A binder for precorrin-6x reductase from Gammaproteobacteria faces a site of mixed chemistry. Much of the surface is made of loops, where nonpolar side chains lie among basic groups and exposed peptide bonds. A small helical protein must cover the former while compensating the latter for any water it displaces.

The target sequence is: MNILILGGTSDARKVVKGLDQKGLLIDNRVIYSVAGLVRIPQLPCEVISGGFSQHGGLETYLKDEQIDLLLDVTHPFAQTMSTSAVRAAKTLGLPCWRFHREAWKAQQGDKWQSFTDMQSLIAAAESYKAVLLTAGQLSQQEIDQFSVYAQHNGQKQVFRTAAPAQATLPDSMQWLKAIGPFNHQDERALLEKHRTDLLISKNSGGAATEAKLIAARELGIEVFMLERPELPEADQIFRDITDCVDAIGTRVNESR

The starting minibinder, 89 residues long, is: GIYEKVDKFEDKYDYLKKLIKEGKTGEEVREPVYQVLKAYKNFAKEAEKIPLDPDNDDINEVFDYADRIIFSLKRRYSYFGELYKEVNQ

Predicted complex (target, then binder):
Amino acid sequence: MNILILGGTSDARKVVKGLDQKGLLIDNRVIYSVAGLVRIPQLPCEVISGGFSQHGGLETYLKDEQIDLLLDVTHPFAQTMSTSAVRAAKTLGLPCWRFHREAWKAQQGDKWQSFTDMQSLIAAAESYKAVLLTAGQLSQQEIDQFSVYAQHNGQKQVFRTAAPAQATLPDSMQWLKAIGPFNHQDERALLEKHRTDLLISKNSGGAATEAKLIAARELGIEVFMLERPELPEADQIFRDITDCVDAIGTRVNESR
Amino acid sequence: GIYEKVDKFEDKYDYLKKLIKEGKTGEEVREPVYQVLKAYKNFAKEAEKIPLDPDNDDINEVFDYADRIIFSLKRRYSYFGELYKEVNQ
Repeated sequence: MNILILGGTSDARKVVKGLDQKGLLIDNRVIYSVAGLVRIPQLPCEVISGGFSQHGGLETYLKDEQIDLLLDVTHPFAQTMSTSAVRAAKTLGLPCWRFHREAWKAQQGDKWQSFTDMQSLIAAAESYKAVLLTAGQLSQQEIDQFSVYAQHNGQKQVFRTAAPAQATLPDSMQWLKAIGPFNHQDERALLEKHRTDLLISKNSGGAATEAKLIAARELGIEVFMLERPELPEADQIFRDITDCVDAIGTRVNESR
Repeated sequence: GIYEKVDKFEDKYDYLKKLIKEGKTGEEVREPVYQVLKAYKNFAKEAEKIPLDPDNDDINEVFDYADRIIFSLKRRYSYFGELYKEVNQ
């Protein structure tokens, strides 16, 4: 079988490792795709980089390379790529499977409110006094709405990103350039320093950036959680690496 | 560490943006473009030493930012492919 894995995550590398350990890379062609031009992981399979435009698009690549199974193991917020994967596979009549790690779930003592879109989240944030934004890059329109809240309501805003802001930030918004993982003590100190009464986060899951949620719980700070984007349905969805690898093995065996 | 490599990438790109704002084009910025690509490669090497957990949104955000810059340079400069090969040697 010819299998394309849309990767760039540690989960995607674990899937390839699992396939290797089961001997599935010997008799099957596995292609691992990353979007970057110079970030090429060392893997025991074929690796392509730089996206699919150089191949005429994902659909053309799938057809030309005679792909039998498309496995999406991109980040849960990679809406454009995950949507493209489902659509291209459907057009060609081939299966599209997806792996996403477990989302964070509210625990005892959490003050979460979940949102399915950023627009509704921002609208609900109007009445808060001090907001810590940790949901990644925002559009200019989204940033402009926070500027309105600062001007009209005196809302204080800290915008934390790991990379330079894409939008033009108003003078009222404090940009904090920082890259995780952040420890619990530092996250707690940050929330206290700014007298934060609202933490805005996206539901990425996992341990690397969870400390802010733990600190917010301890301090009784409300959390607005942007849930993962709605995606076209994949043919199968996995949350466990072993289950995903076993399902691939079964599929390969059935195709013989 | 990883912060140092990210800062170097940003510094190289800022310098390139300054030259572009001053009206420099084409071959006049070939060496600055090479330096941006080299800094990106060094950052990518350092990032590979850190376990890439799909729950580390900050690493992914920095790569998304850097990739957008690199793709823009690829579209803008016909010599990009040559520089890409040089960085990977």

All structures and binding outcomes described here are computed rather than measured. Residues belong to the binder unless identified as the target's, and the starting sequence is the first working design.

The first replacement is Y3→E, in helix 1, where tyrosine rests against target A178 and I179 and hydrogen-bonds to the backbone of the latter. This variant is predicted to associate more readily than the start and becomes the working design. Glutamate still lies against target I179, and L52 gains a contact with target R13. The local contacts do not explain the improvement.

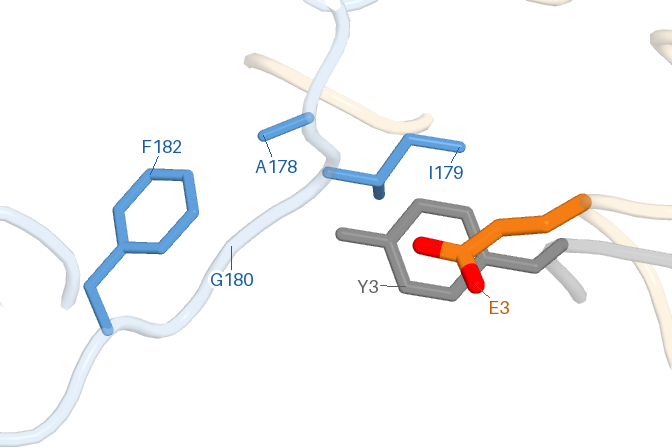
Y3→E beside target A178, I179, G180 and F182, with the old side chain gray, the new one orange and target residues blue. In every panel, a dashed line is a polar contact in that particular model; some don't hold up in repeat predictions, and the text doesn't count them.

The next design pairs L52→E with D57→Y. Loop residue L52 contacts target R13, R39 and P41, while D57, in helix 3, hydrogen-bonds to target H75 and forms a salt bridge with target R101. Following these replacements, the target is expected to be bound far worse, and neither is kept. E52 only grazes target R13 and K14, and Y57 meets target H75 without either polar interaction. Both losses may contribute.

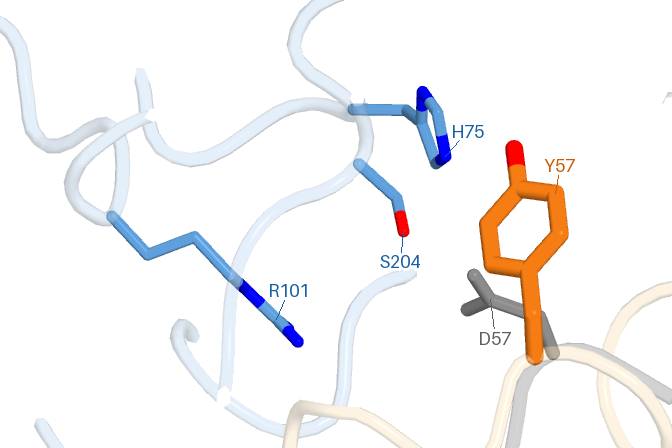
D57→Y with target H75, R101 and S204.

L52→W alters just the leucine, whose backbone also hydrogen-bonds to target R13. The computed verdict is a loss, so leucine stays. Tryptophan makes only glancing contact with target S10, R13 and R39, and D55 loses its hydrogen bond to the backbone of target S10. The large ring probably cannot settle where leucine does.

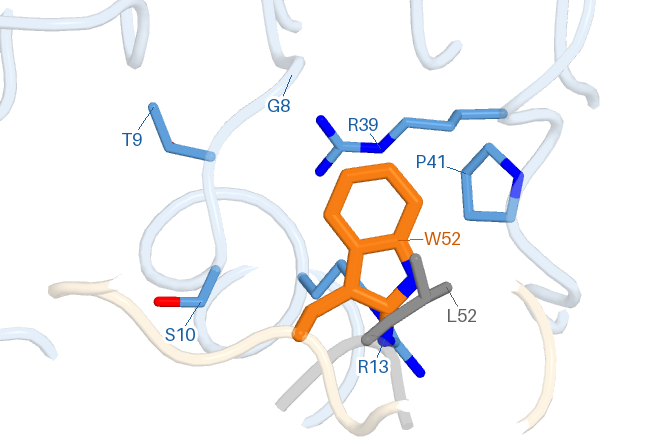
L52→W with target G8, T9, S10, R13, R39 and P41.

In helix 3, V62→M lengthens a side chain that sits against target A162 and I179. The variant is modelled as associating less readily than the working design and is set aside. Methionine has the same two partners, so the contacts offer no clear explanation; a flexible chain may simply cost more to immobilize.

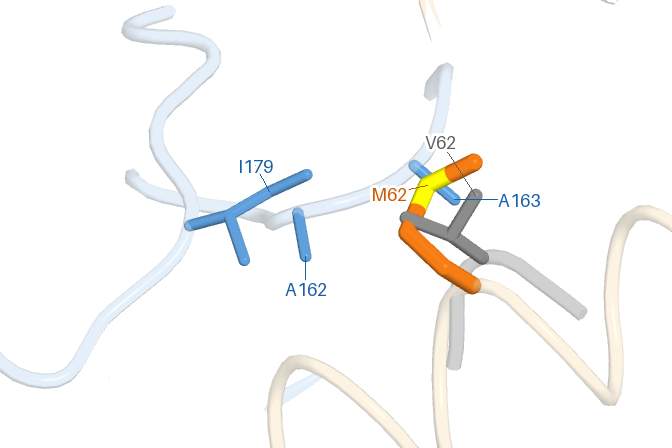
V62→M with target A162, A163 and I179.

D53→Y and P54→E change neighboring loop positions. D53 forms a salt bridge with target R13, whereas P54 has no lasting partner. With both replacements, the target is predicted to be bound far better, and this becomes the working design. The binder shifts its pose: E54 takes over the salt bridge and lies against target T9 and R13, while Y53 skims target R39. V6, K41 and I50 gain contacts with target I179, V38 and P181, respectively, although L52 leaves target R13 and D57 loses its salt bridge. Moving the carboxylate may permit a better overall fit, but neither replacement can be credited alone.

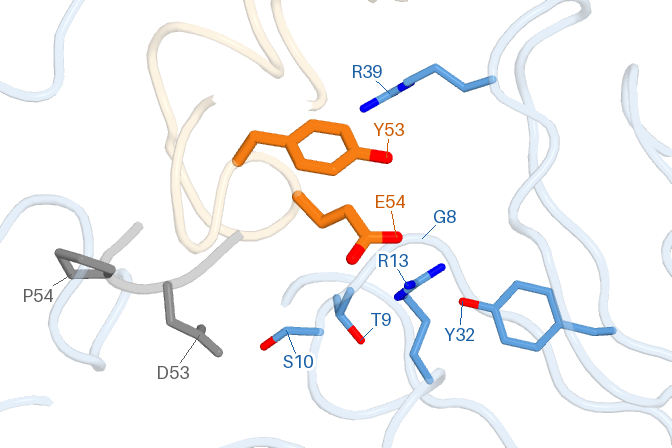
P54→E and D53→Y near target T9, S10, R13 and R39, with the old binder laid onto the new pose.

Two conservative replacements follow, L52→I and V62→L. L52 now only brushes target S10, A207 and A208, and V62 still meets target A162 and I179. The prediction is a loss, and the working design stands. I52 settles against target A208 and L62 adds target A163, but E3 loses a hydrogen bond to the backbone of target I179. As with methionine, extra length at position 62 may be unwelcome, although I52 could share the blame.

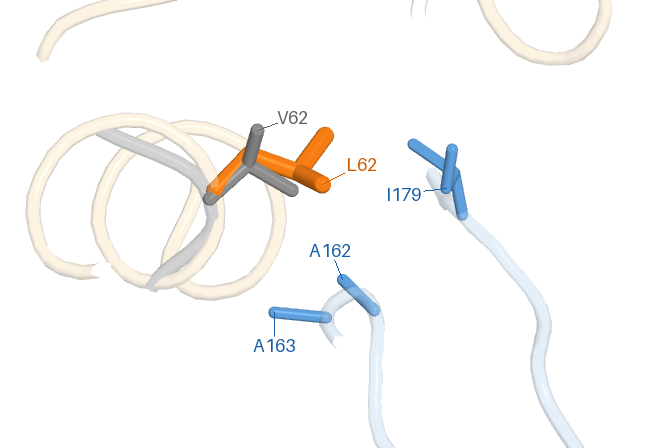
V62→L with target A162, A163 and I179.

Another design combines D58→M and F63→W in helix 3. D58 contacts target A162, I179 and G180, hydrogen-bonding to the glycine backbone, and F63 lies against target R39. This variant is expected to associate less readily and is not retained. M58 spreads over a patch including target R160, T161 and F182, and W63 stays on the arginine. The added packing may fail to repay the lost hydrogen bond, though the effect of tryptophan cannot be separated.

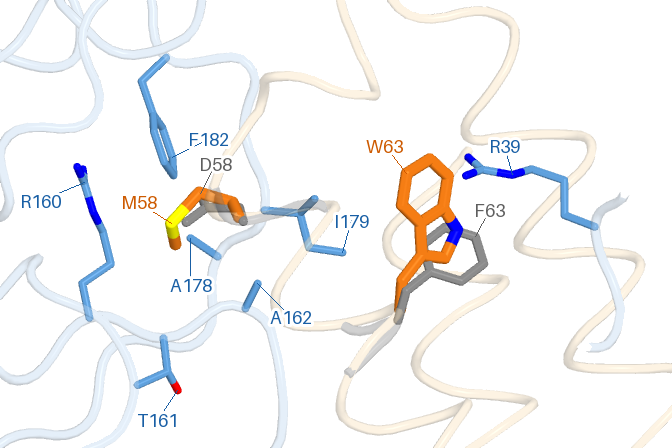
D58→M and F63→W with target R39, R160, T161, A162, I179 and F182.

D57→W replaces an aspartate that now touches target K202 and T209 and hydrogen-bonds to target S204 and T209. Following this replacement, the target is predicted to be bound worse, so aspartate remains. Tryptophan contacts target H75, F77 and K202 without those bonds, and neighboring D58 loses its bond to target G180. Together with the earlier tyrosine, this suggests a position suited to a small hydrogen-bond acceptor.

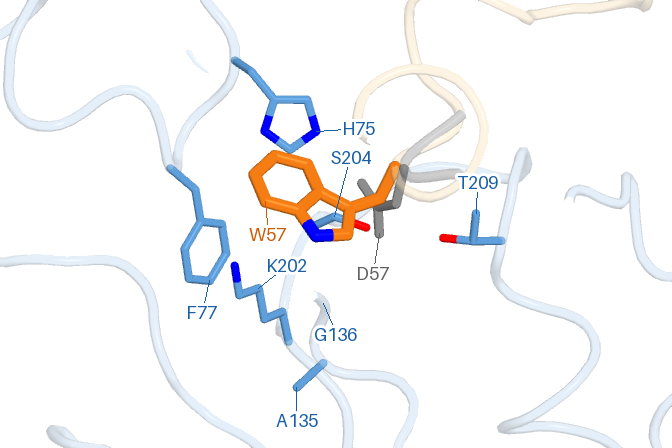
D57→W with target H75, F77, K202, S204 and T209.

F63→Q exchanges the ring resting on target R39 for an amide. The computed verdict is neutral, and the working design keeps phenylalanine. Glutamine scarcely reaches target G36 and R39, while D67 gains a hydrogen bond to the backbone of target L37 and F80 loses contact with that leucine. Small gains and losses may cancel, and the ring appears dispensable.

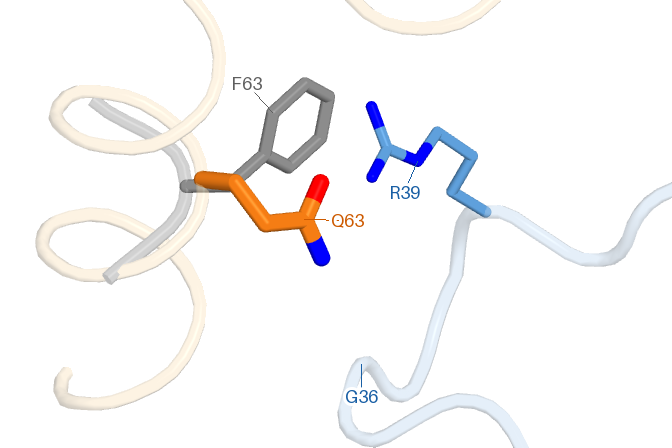
F63→Q with target G36 and R39.

E61→Y comes together with F63→V, at the same contact with target R39. E61, also in helix 3, hydrogen-bonds to target Q137 and to the backbone of target A162 and A163. The variant is modelled as associating less readily, and both replacements are dropped. V63 still meets the arginine. Y61 keeps a bond to target Q137 but none to the backbone, and D58 loses its bond to target G180. Since position 63 tolerates glutamine, tyrosine is the likelier cause.

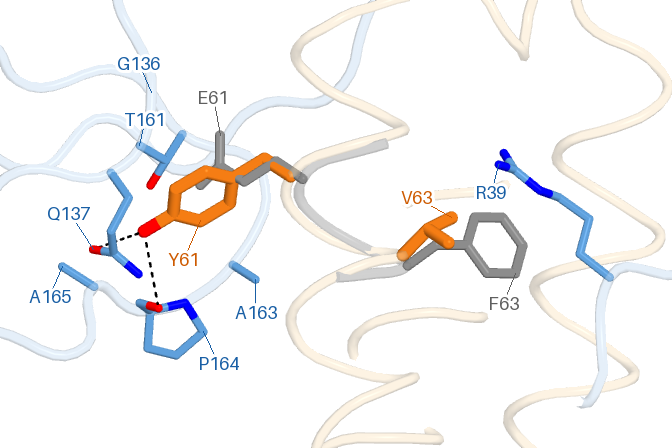
E61→Y and F63→V with target R39, G136, Q137, T161 and A163.

F63→K and D67→H replace the ring on target R39 and a helix 3 aspartate in slight contact with target G36 and L37. The predicted result is a large loss, leaving the working design unchanged. K63 finds no stable partner, H67 lies against target A35 and G36, and the salt bridge from D7 to target K177 disappears. Adding a cation and removing an anion near an arginine may be unfavorable, but their shares are unresolved.

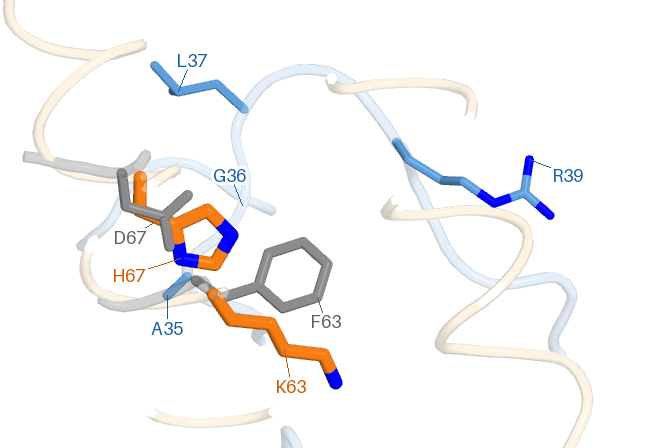
D67→H and F63→K with target A35, G36, L37 and R39.

E61→K reverses the charge of the residue bonded to target Q137, A162 and A163. After this replacement, the target is expected to be bound far worse, and glutamate stays. Lysine loses those bonds and approaches the like charge of target K202, while D58 again parts from target G180. Both replacements tried here point to a need for a carboxylate that can accept backbone hydrogen bonds.

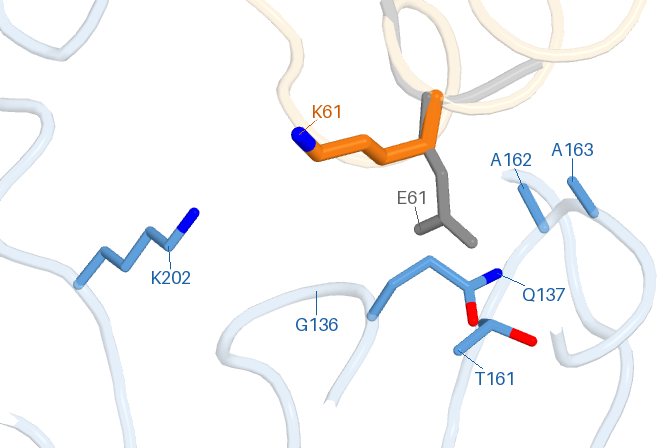
E61→K with target Q137, T161, A162, A163 and K202.

I70→V shortens a helix 3 side chain that only just reaches target L37. The variant is predicted to associate about as readily as the working design, which keeps isoleucine. Valine touches the leucine just as lightly, and Y53 gains contact with target R39. So marginal a contact is probably insensitive to one carbon.

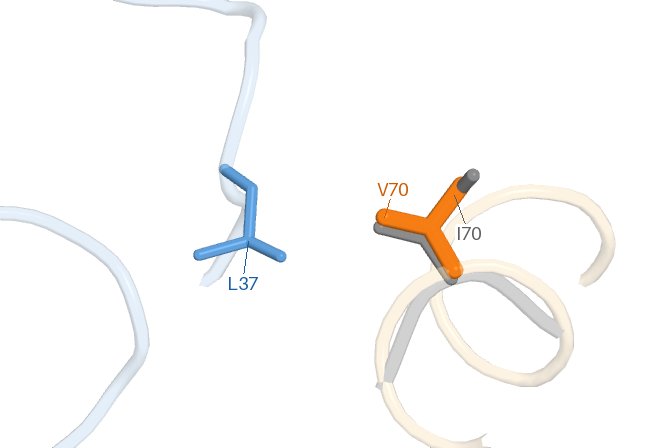
I70→V with target L37.

Y40→A removes a helix 2 ring that leans on target V38. Following this replacement, the target is predicted to be bound better, and alanine is carried forward. A40 still touches target V38, which gains F63 as a neighbor and loses K41. I2 reaches target I179 and Y53 meets target R39, although D58 gives up some packing. A smaller side chain may let the target loop nestle more comfortably against the helices.

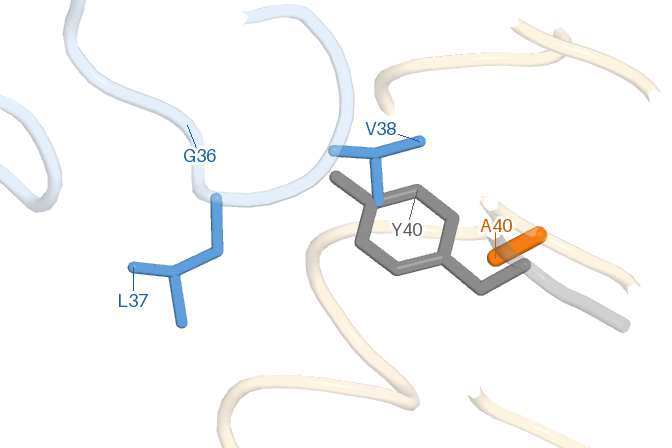
Y40→A with target G36, L37 and V38.

The best design overall carries Y3→E, Y40→A, D53→Y and P54→E. It is predicted to bind far better than the start, with a confidently modelled interface.

Its sequence is: GIEEKVDKFEDKYDYLKKLIKEGKTGEEVREPVYQVLKAAKNFAKEAEKIPLYEDNDDINEVFDYADRIIFSLKRRYSYFGELYKEVNQ

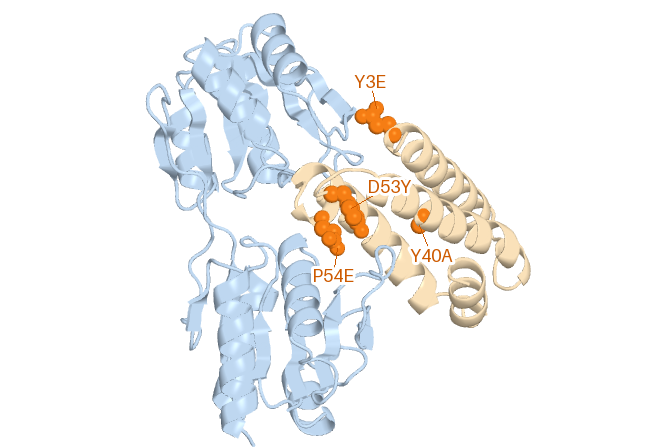
The final complex, with the target pale blue, the binder pale orange and side chains that differ from the start as orange spheres.

The predictions favor a binder that offers this target well-placed carboxylates. The clearest cases are E61, facing target Q137 and the backbone of target A162 and A163, and D57, facing target H75 and S204 in the final model. E54, introduced together with Y53, pairs with target R13, and aspartate is more tentatively preferred at position 58. The model also pairs D55 with target R101, and D7 and E10 with target K177, although these positions are untested.

Around these polar contacts, the predictions favor compact packing: valine at 62 against target A162 and I179, and alanine at 40 against target V38. Glutamate is preferred to tyrosine at 3, while position 63 tolerates glutamine and position 70 valine. They disfavor aromatic rings at 57 and 61, longer chains at 62 and, at least in the earlier pose, tryptophan at 52. They also argue against positive charge near the target's basic residues, clearly at 61 and possibly at 63.